# Designing a minibinder against a Kingella Knr4/Smi1-like protein

The target is a Knr4/Smi1-like domain-containing protein from Kingella, possibly a single domain of it.

Target sequence: MNNLPQIYCGYPVPADYRAFAQSLAAERRYDYPLHGTTFDLSLLPAAELVQIYLGKLPRYAFLQTVDFFKPLEFDCDSPKLGEEEVRHGLVIGSGNEGDLFINVHDGSVWIMYSDLFFERIANSFAALSAKMVLSFDFADWRDDAPQ

Starting binder sequence: LSEETKGMSFEELKKEFDAEEALKIFKENFMEAFEEMYEKRLAKAGENAEEVKEKHEKKRAQVLEGFPDKLEEIRNQ

Computed backbone of the complex, before any changes:
């Protein structure tokens, strides 16, 4: 099937994230603790992400935003996020408050909110995965979907 | 019209509209979501409301500068 690249924008895609995304038959939703509450994370299978990067499903505002807002000092908690790091962001899904991406320069996981605030929510995909709790797997909703 | 186009990228919009109209629609939809997020942050700000407002106003100015540059690029093609 379609695989995520091993190298994205000249940087390695984290191997654990890549294996995870390639193992998914469908979108999965997770509860993730953030700011004393619970965020709903949506993580997409590799096959769907490839379609987004081929331009067939460009629904994430993140992929279009960087063309309009050059060069910005992006509003983020810490560490500061550079323009190149944002431009090289690997979209992996969404939260209920924004677009979810990996900074391939260091493997950290971020949300870009619709007001262009950037927040690192995990230091790595492994760290994200350790705290997230499966809430729904769309493969179960579509039981007869090919795997 | 605006409900049909919400969430569409500029490139998607260009498939259905000419480039200037696509940019106008994209800007309107983007700014709507941008200001809605501000309203959410302000509602939660409590004592920090002025800081939230000041950060948003600075960011709005940066965002709004990007659209005239893109419009000029389109007109020069």
């Amino acid at each position: 099937m379609n695989n995520l690249p091993q190298i994205y924008c000249g940087y390695p895609v984290p191997a654990d994230y890549r294996a995870f995304a390639q193992s998914l038959a469908a979108e999965r939703r997770y509860d993730y603790p953030l700011h004393g509450t619970t965020f709903d994370l949506s993580l997409l299978p590799a096959a769907e992400l490839v379609q987004i990067y081929l331009g067939k499903l460009p629904r994430y505002a993140f992929l279009q935003t960087v063309d309009f807002f050059k060069p910005l000092e992006f509003d983020c908690d810490s560490p500061k996020l550079g323009e190149e790091e944002v431009r090289h962001g690997l979209v992996i899904g969404s939260g209920n408050e924004g677009d979810l991406f990996i900074n391939v320069h260091d493997g950290s996981v971020w949300i870009m909110y619709s007001d262009l605030f950037f927040e690192r929510i995990a230091n790595s995909f492994a760290a994200l995965s350790a705290k997230m709790v499966l809430s729904f797997d769309f493969a179960d909703w579509r039981d007869d979907a090919p795997q | 019209l605006s409900e049909e186009t919400k969430g569409m990228s500029f490139e998607e919009l260009k498939k259905e509209f000419d480039a200037e109209e696509a940019l106008k629609i994209f800007k309107e939809n983007f700014m709507e979501a941008f200001e809605e997020m501000y309203e959410k942050r302000l509602a939660k700000a409590g004592e920090n409301a002025e800081e939230v407002k000041e950060k948003h106003e600075k960011k709005r100015a940066q965002v709004l500068e990007g659209f005239p540059d893109k419009l000029e690029e389109i007109r020069n093609q």

Every structure and every effect on binding described here is computed, and none has been measured.

## 1. Positions 59 and 70

What happens when we mutate binder lysine 59 to leucine and lysine 70 to arginine, both in the third helix? The calculation is indifferent, so the starting design stays.

Lys59 forms salt bridges with target Asp75 and Asp115 and a hydrogen bond to the Asp115 backbone, while leucine keeps only the packing against target Leu116. Arg70 rests on target Phe68, as the lysine does. New packing by binder Phe34 and Met37 may offset the lost polar contacts.

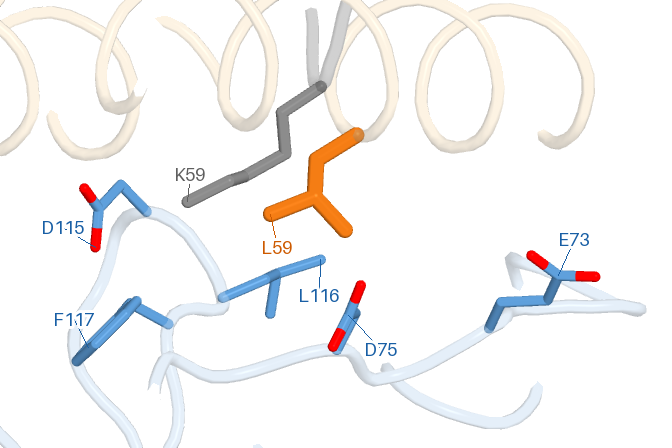
Lysine 59 to leucine, with the old side chain gray, the new one orange, and target residues, including Asp75, Asp115 and Leu116, blue. These views use one predicted model apiece and draw its polar contacts as dashes; some don't hold up in repeat predictions, and the text doesn't count them.

## 2. Positions 9 and 34

Suppose we mutate serine 9 to alanine, in a binder loop, and phenylalanine 34 to tyrosine, in the second helix? The mutant is neither favored nor disfavored, and we set it aside.

Ser9 lies against target Gln64, which alanine only grazes. Tyr34 packs against target Asp115 just as phenylalanine does, so its added hydroxyl seems to be tolerated without finding a partner.

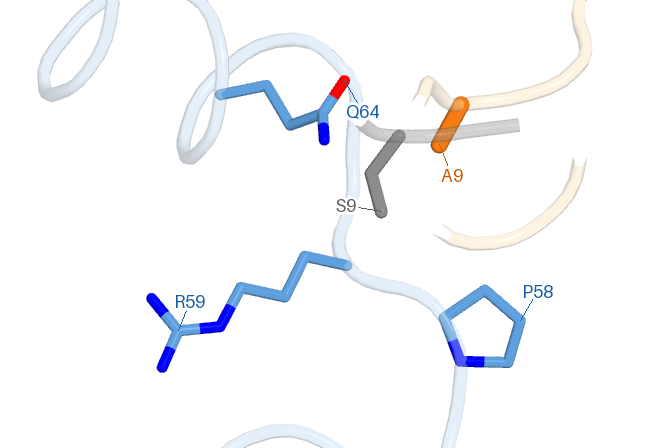
Serine 9 to alanine, beside target Pro58, Arg59 and Gln64.

## 3. Positions 26 and 62

How about phenylalanine 26 to tyrosine, in the binder's second helix, with glutamine 62 to methionine, in its third? The calculation favors this mutant, which becomes the best design so far.

Tyr26 keeps the ring contact with target Phe68 and adds packing and a hydrogen bond to target Thr65. At position 62, glutamine's contact with target Leu72 gives way to methionine's with Glu73. Binder Phe30 also gains target Phe62 and Thr65. Either mutation could be responsible, and both are carried forward.

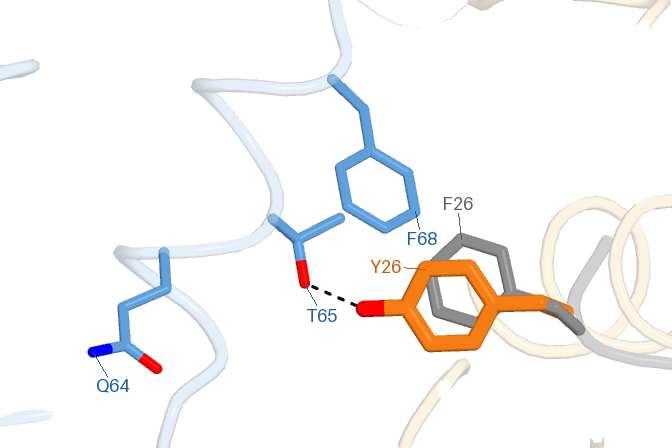
Phenylalanine 26 to tyrosine, with target Gln64, Thr65 and Phe68.

## 4. Position 66

What does glycine 66 to tyrosine do in the binder's third helix? It makes no real difference to the calculation, and glycine stays.

Glycine hardly reaches target Phe69, whereas tyrosine lies against Phe68. Meanwhile, binder Ser9 leaves target Pro58 and binder Phe30 leaves target Phe62, so the gain and the losses may cancel.

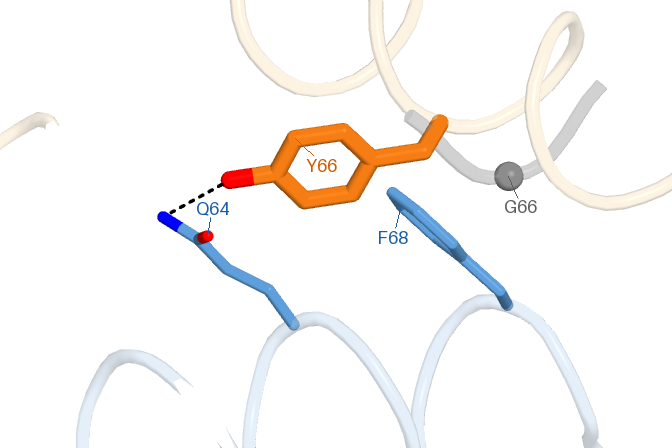
Glycine 66 to tyrosine near target Gln64 and Phe68, with the old binder overlaid on the new pose.

## 5. Position 18

And aspartate 18 to proline, in a binder loop? The prediction is essentially unchanged, so we keep aspartate.

Neither residue has a lasting contact with the target. Proline restricts the backbone, which this loop appears to accept, although binder Phe30 loses touch with target Phe62.

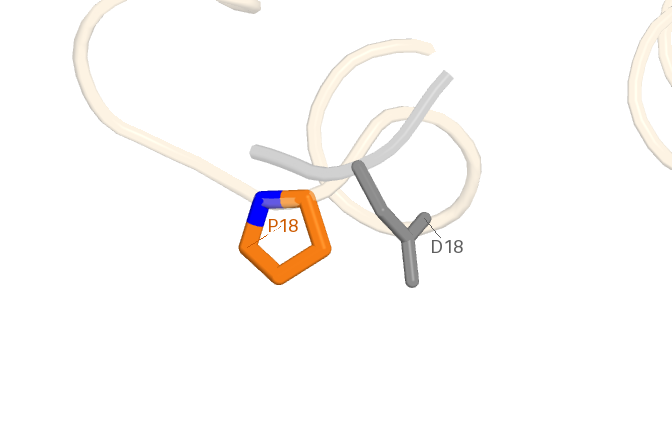
Aspartate 18 to proline, with no target residue near enough to show.

## 6. Position 59

What if we mutate binder lysine 59 to histidine? The mutant is disfavored by the calculation and is dropped.

Histidine preserves both the hydrogen bond to the target's Asp115 backbone and the packing on Leu116, and it even adds Phe117. These contacts do not explain the decline. Histidine is mostly uncharged, but so is the leucine tolerated in the first mutant, so charge alone is an incomplete answer.

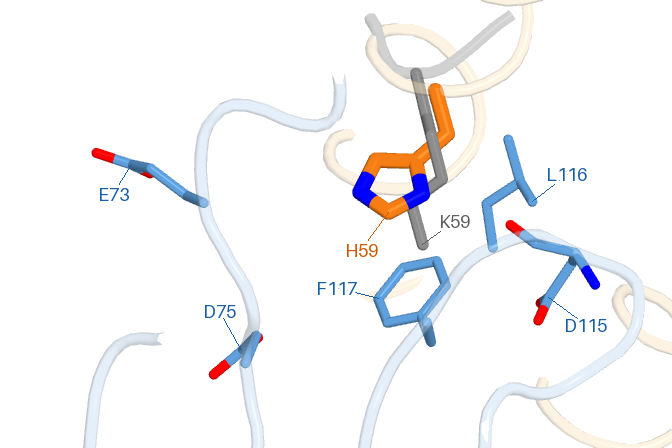
Lysine 59 to histidine, among target residues including Asp115, Leu116 and Phe117.

## 7. Position 10

How does phenylalanine 10 to methionine fare in the binder's first helix? It comes out about level with the best design so far, which we retain.

Phe10 packs against target Phe68, while methionine finds no stable partner. The binder shifts, and its Tyr26 loses the hydrogen bond to target Thr65. Neither contact seems indispensable to predicted binding.

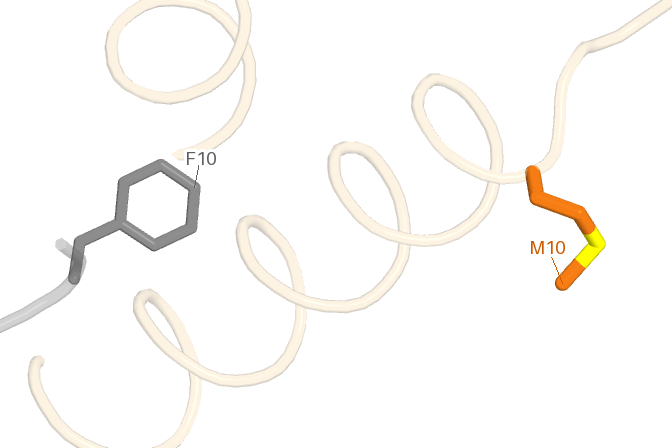
Phenylalanine 10 to methionine, with the old binder overlaid on the new pose and no target residue in range.

## 8. Position 65

What follows from glutamate 65 to lysine in the binder's third helix? This mutant is favored and takes over as the best design so far.

Neither side chain holds a contact with the target, so the effect is probably indirect. Binder Lys59 now packs against target Glu73 and Phe74, and binder Ser9 forms a hydrogen bond to the target's Pro58 backbone. Swapping a negative charge for a positive one may suit a surface carrying Glu73, Asp75 and Asp115.

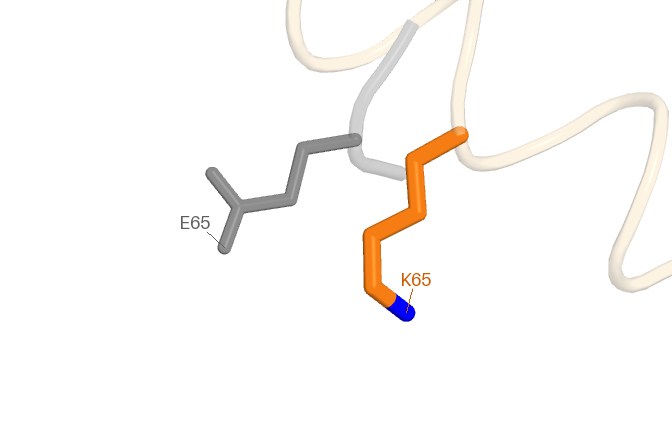
Glutamate 65 to lysine, with no target residue close enough to appear.

## 9. Position 62

What, then, of binder methionine 62 to lysine? The calculation disfavors it, and methionine remains.

By now Met62 lies against target Phe69, Leu72 and Glu73. Lysine only brushes Glu73, and binder Ser9 and Glu11 let go of target Pro58. A charged tip probably makes a poor substitute for methionine beside two hydrophobic residues, even with an acid nearby.

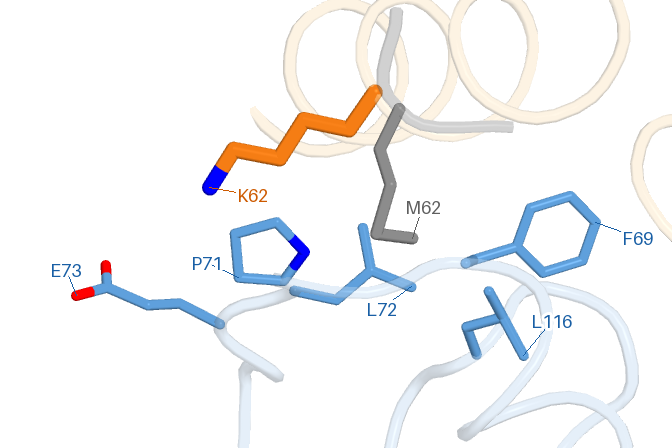
Methionine 62 to lysine, near target Phe69, Leu72 and Glu73.

## 10. Position 37

Where does methionine 37 to glutamine, in the binder's second helix, take us? It is favored by the calculation, and this mutant is now the best design so far.

Met37 packs against target Glu97, Tyr113 and Asp115. Glutamine keeps the last two and exchanges Glu97 for Ser114. An amide of similar length plausibly suits this polar patch better, although no new hydrogen bond appears.

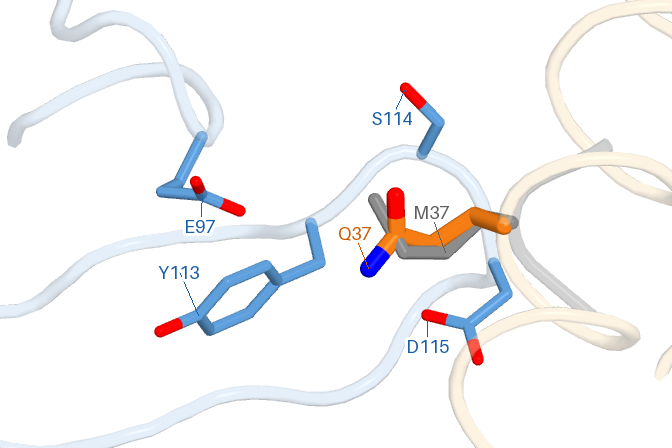
Methionine 37 to glutamine, with target Glu97, Tyr113, Ser114 and Asp115.

## 11. Position 63

How much does valine 63 to isoleucine matter in the binder's third helix? A great deal: the calculation strongly disfavors it, and we keep valine.

Both residues pack against target Phe69, and isoleucine also reaches Leu116. But binder Phe34 loses Leu116, and binder Lys59 loses target Glu73 and Phe74. One extra methylene group seems to crowd a snug site and displace its neighbors.

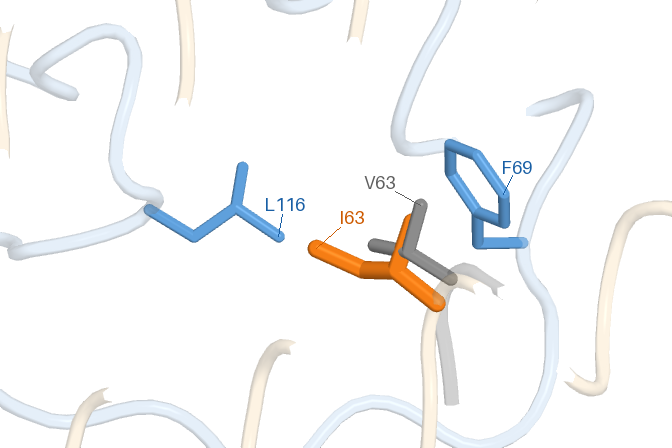
Valine 63 to isoleucine, beside target Phe69 and Leu116.

## 12. Position 10

What about binder phenylalanine 10 to glutamate? This mutation is disfavored, so phenylalanine stays.

The contact with target Phe68 disappears, binder Phe30 leaves target Phe69, and binder Lys58 leaves target Glu73. Methionine also gave up Phe68, at no clear cost, so the trouble may be placing a negative charge at a hydrophobic position.

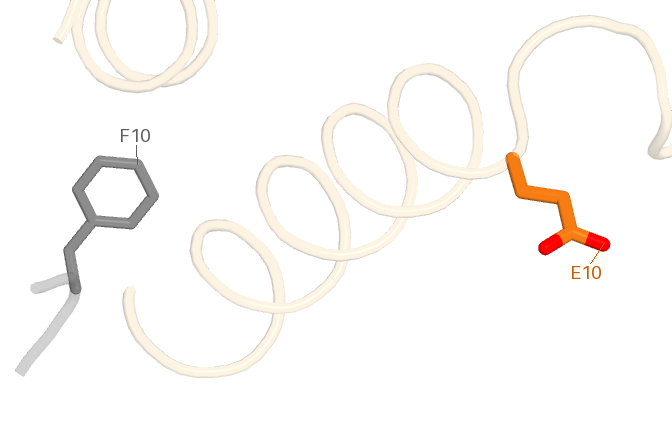
Phenylalanine 10 to glutamate, with the old binder overlaid on the new pose and no target residue nearby.

## 13. Position 62

What happens with binder methionine 62 to phenylalanine? The calculation again prefers methionine, and the mutant is discarded.

The ring keeps target Leu72 and Glu73 but misses Phe69, as lysine did. Hydrophobicity alone seems insufficient, and methionine's flexible, nonpolar chain may be what lets it meet all three.

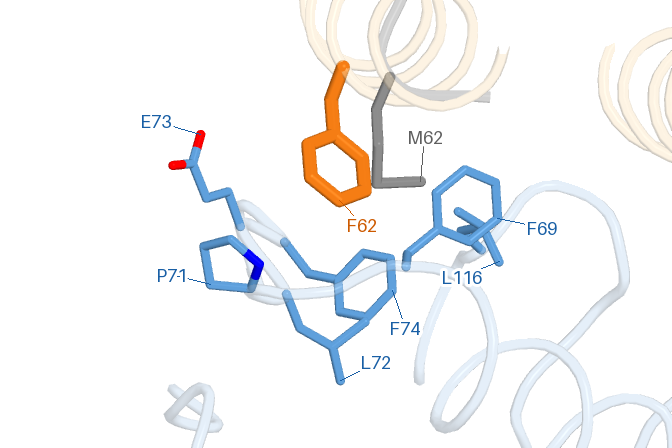
Methionine 62 to phenylalanine, among target residues including Phe69, Leu72 and Glu73.

## 14. Position 67

Now consider phenylalanine 67 to asparagine, in the binder's third helix: what changes? The mutant is heavily disfavored and goes no further.

Binder Phe67 packs against both target Phe68 and Phe69. Asn67 gives up Phe69, touches target Asp67, Phe68 and Lys70, and makes hydrogen bonds to the backbone of the first two. Binder Gln37 also loses target Tyr113 and Ser114. The new polar contacts apparently cannot replace a ring resting against two other rings.

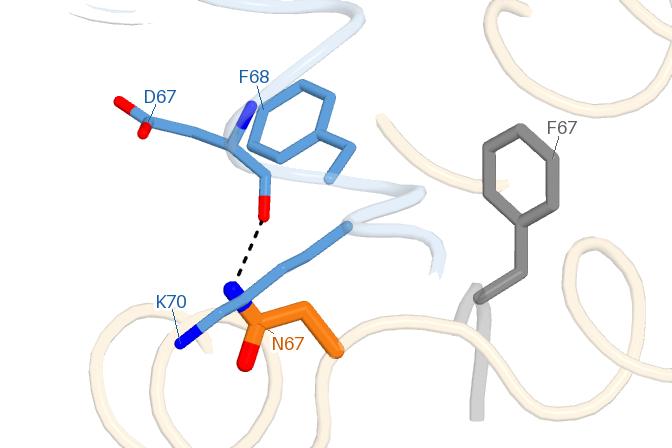
Phenylalanine 67 to asparagine near target Asp67, Phe68 and Lys70, with the old binder overlaid on the new pose.

## 15. Position 34

What becomes of the complex with binder phenylalanine 34 to lysine? The calculation strongly disfavors this mutant, and Phe34 is kept.

Phe34 packs against target Asp115 and Leu116. We might imagine lysine pairing with the aspartate, but the model cannot place this binder reliably, so there are no new contacts to interpret. Since tyrosine was tolerated in the second mutant, the position probably needs an aromatic ring.

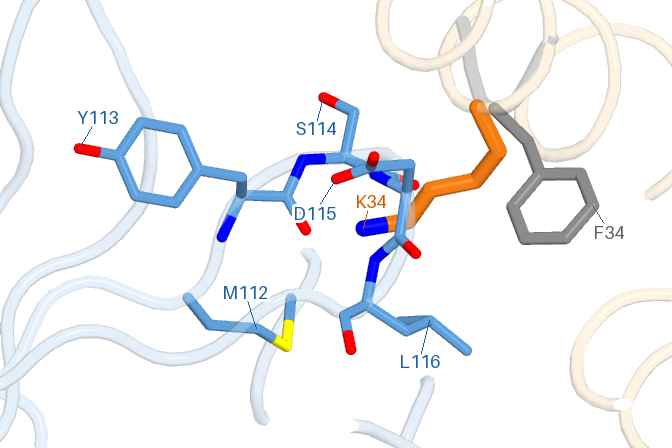
Phenylalanine 34 to lysine near target Asp115 and Leu116, with the mutant overlaid on the earlier design's pose.

## 16. Position 12

What is the effect of glutamate 12 to valine in the binder's first helix? The calculation shows no clear preference, so glutamate remains.

Glu12 only skims target Arg59, and valine only skims Gly55. With so little contact either way, this position seems to be peripheral.

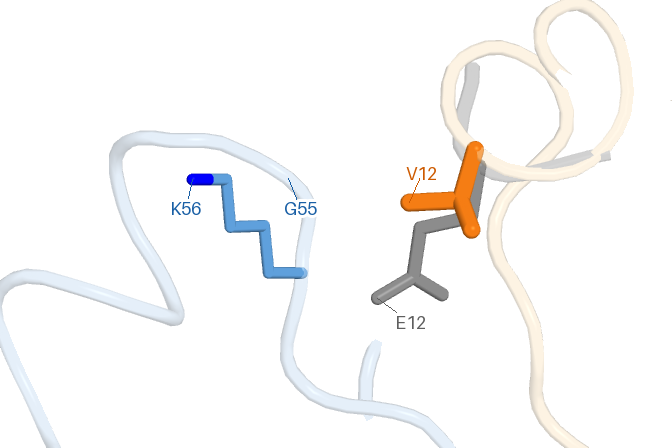
Glutamate 12 to valine near target Gly55 and Lys56, with the old binder overlaid on the new pose.

## 17. Positions 18 and 59

What if we combine binder aspartate 18 to proline with lysine 59 to methionine? The pair is sharply disfavored, and neither mutation is kept.

Position 18 still stays clear of the target. Lys59 packs against target Glu73, Phe74, Asp115 and Leu116 and hydrogen-bonds to the Asp115 backbone, whereas methionine retains only Leu116. Binder Lys55 and Lys58 also lose target Asp75 and Glu73.

Proline alone was neutral earlier, which points to methionine as the likely cause. Leucine was tolerated here, but in a different background and with a second mutation, so reliance on Lys59 may have grown as the design changed.

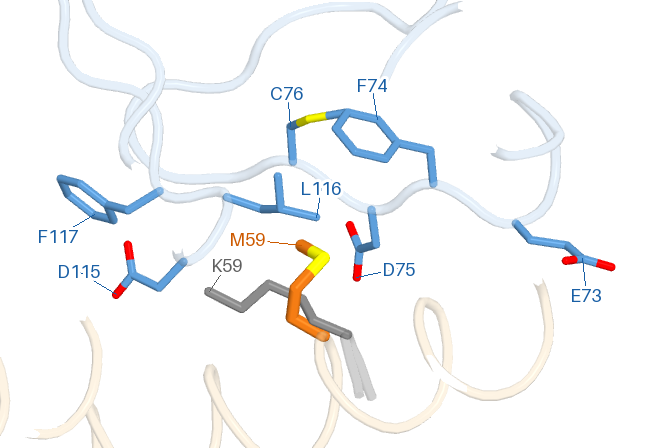
Lysine 59 to methionine, among target residues including Glu73, Phe74, Asp115 and Leu116.

## 18. Positions 9 and 63

How do binder serine 9 to glutamate and valine 63 to isoleucine behave together? They are strongly disfavored by the calculation, and both are left behind.

Glu9 loses serine's hydrogen bond to the target's Pro58 backbone and makes only glancing contact with Pro58, Tyr60 and Ala61. Ile63 again adds target Leu116 while binder Phe34 and Lys59 lose the same partners as before. Isoleucine alone produced a large decline, so we cannot judge glutamate's share.

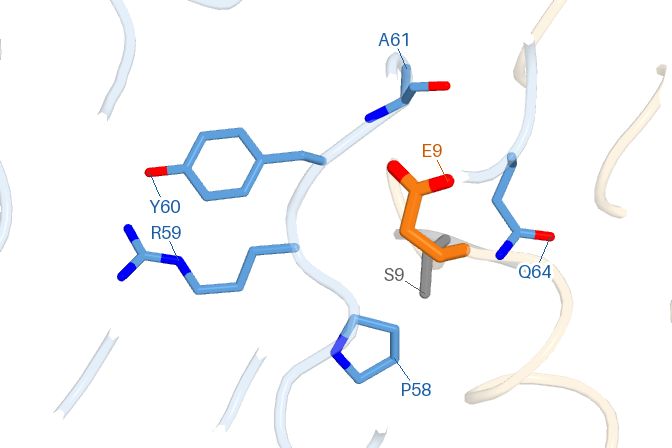
Serine 9 to glutamate, near target Pro58, Tyr60 and Ala61.

## What the predictions favor

The best design overall carries phenylalanine 26 to tyrosine, methionine 37 to glutamine, glutamine 62 to methionine and glutamate 65 to lysine. The calculation favors it by a wide margin over the start and models its interface with confidence.

Final binder sequence: LSEETKGMSFEELKKEFDAEEALKIYKENFMEAFEEQYEKRLAKAGENAEEVKEKHEKKRAMVLKGFPDKLEEIRNQ

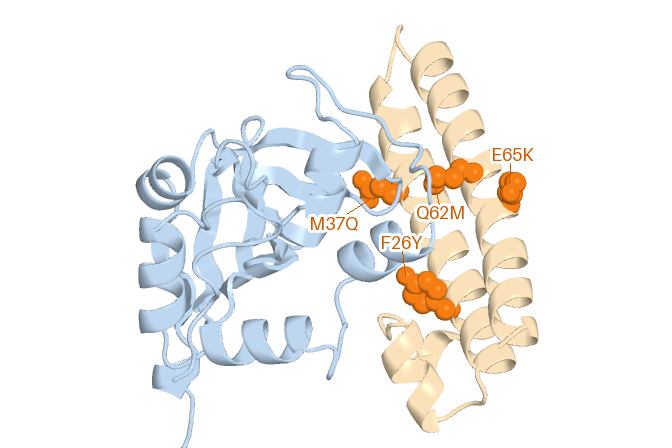
The final complex, with the target pale blue, the binder pale orange, and side chains that differ from the start as orange spheres.

So what does this target want? The predictions favor hydrophobic cover for its Phe68 and Phe69, supplied by binder Phe10, Leu23, Tyr26, Phe30, Met62, Val63 and Phe67. Shape matters within that group: an aromatic ring at 67, a small valine at 63 and a flexible methionine at 62.

Around target Tyr113 to Phe117, they favor an aromatic residue at binder position 34 and a polar glutamine at 37, with binder Arg41 forming a salt bridge to Asp115. Lysine is preferred at 59, where it spans target Glu73, Phe74, Asp115 and Leu116, and at 65, just off the interface.

Binder positions 12, 18 and 66 accept the substitutions tried without predicted benefit. The calculation argues against extra bulk at 63, asparagine at 67, lysine at 34, lysine or a rigid ring at 62, glutamate at 10, and histidine or probably methionine at 59.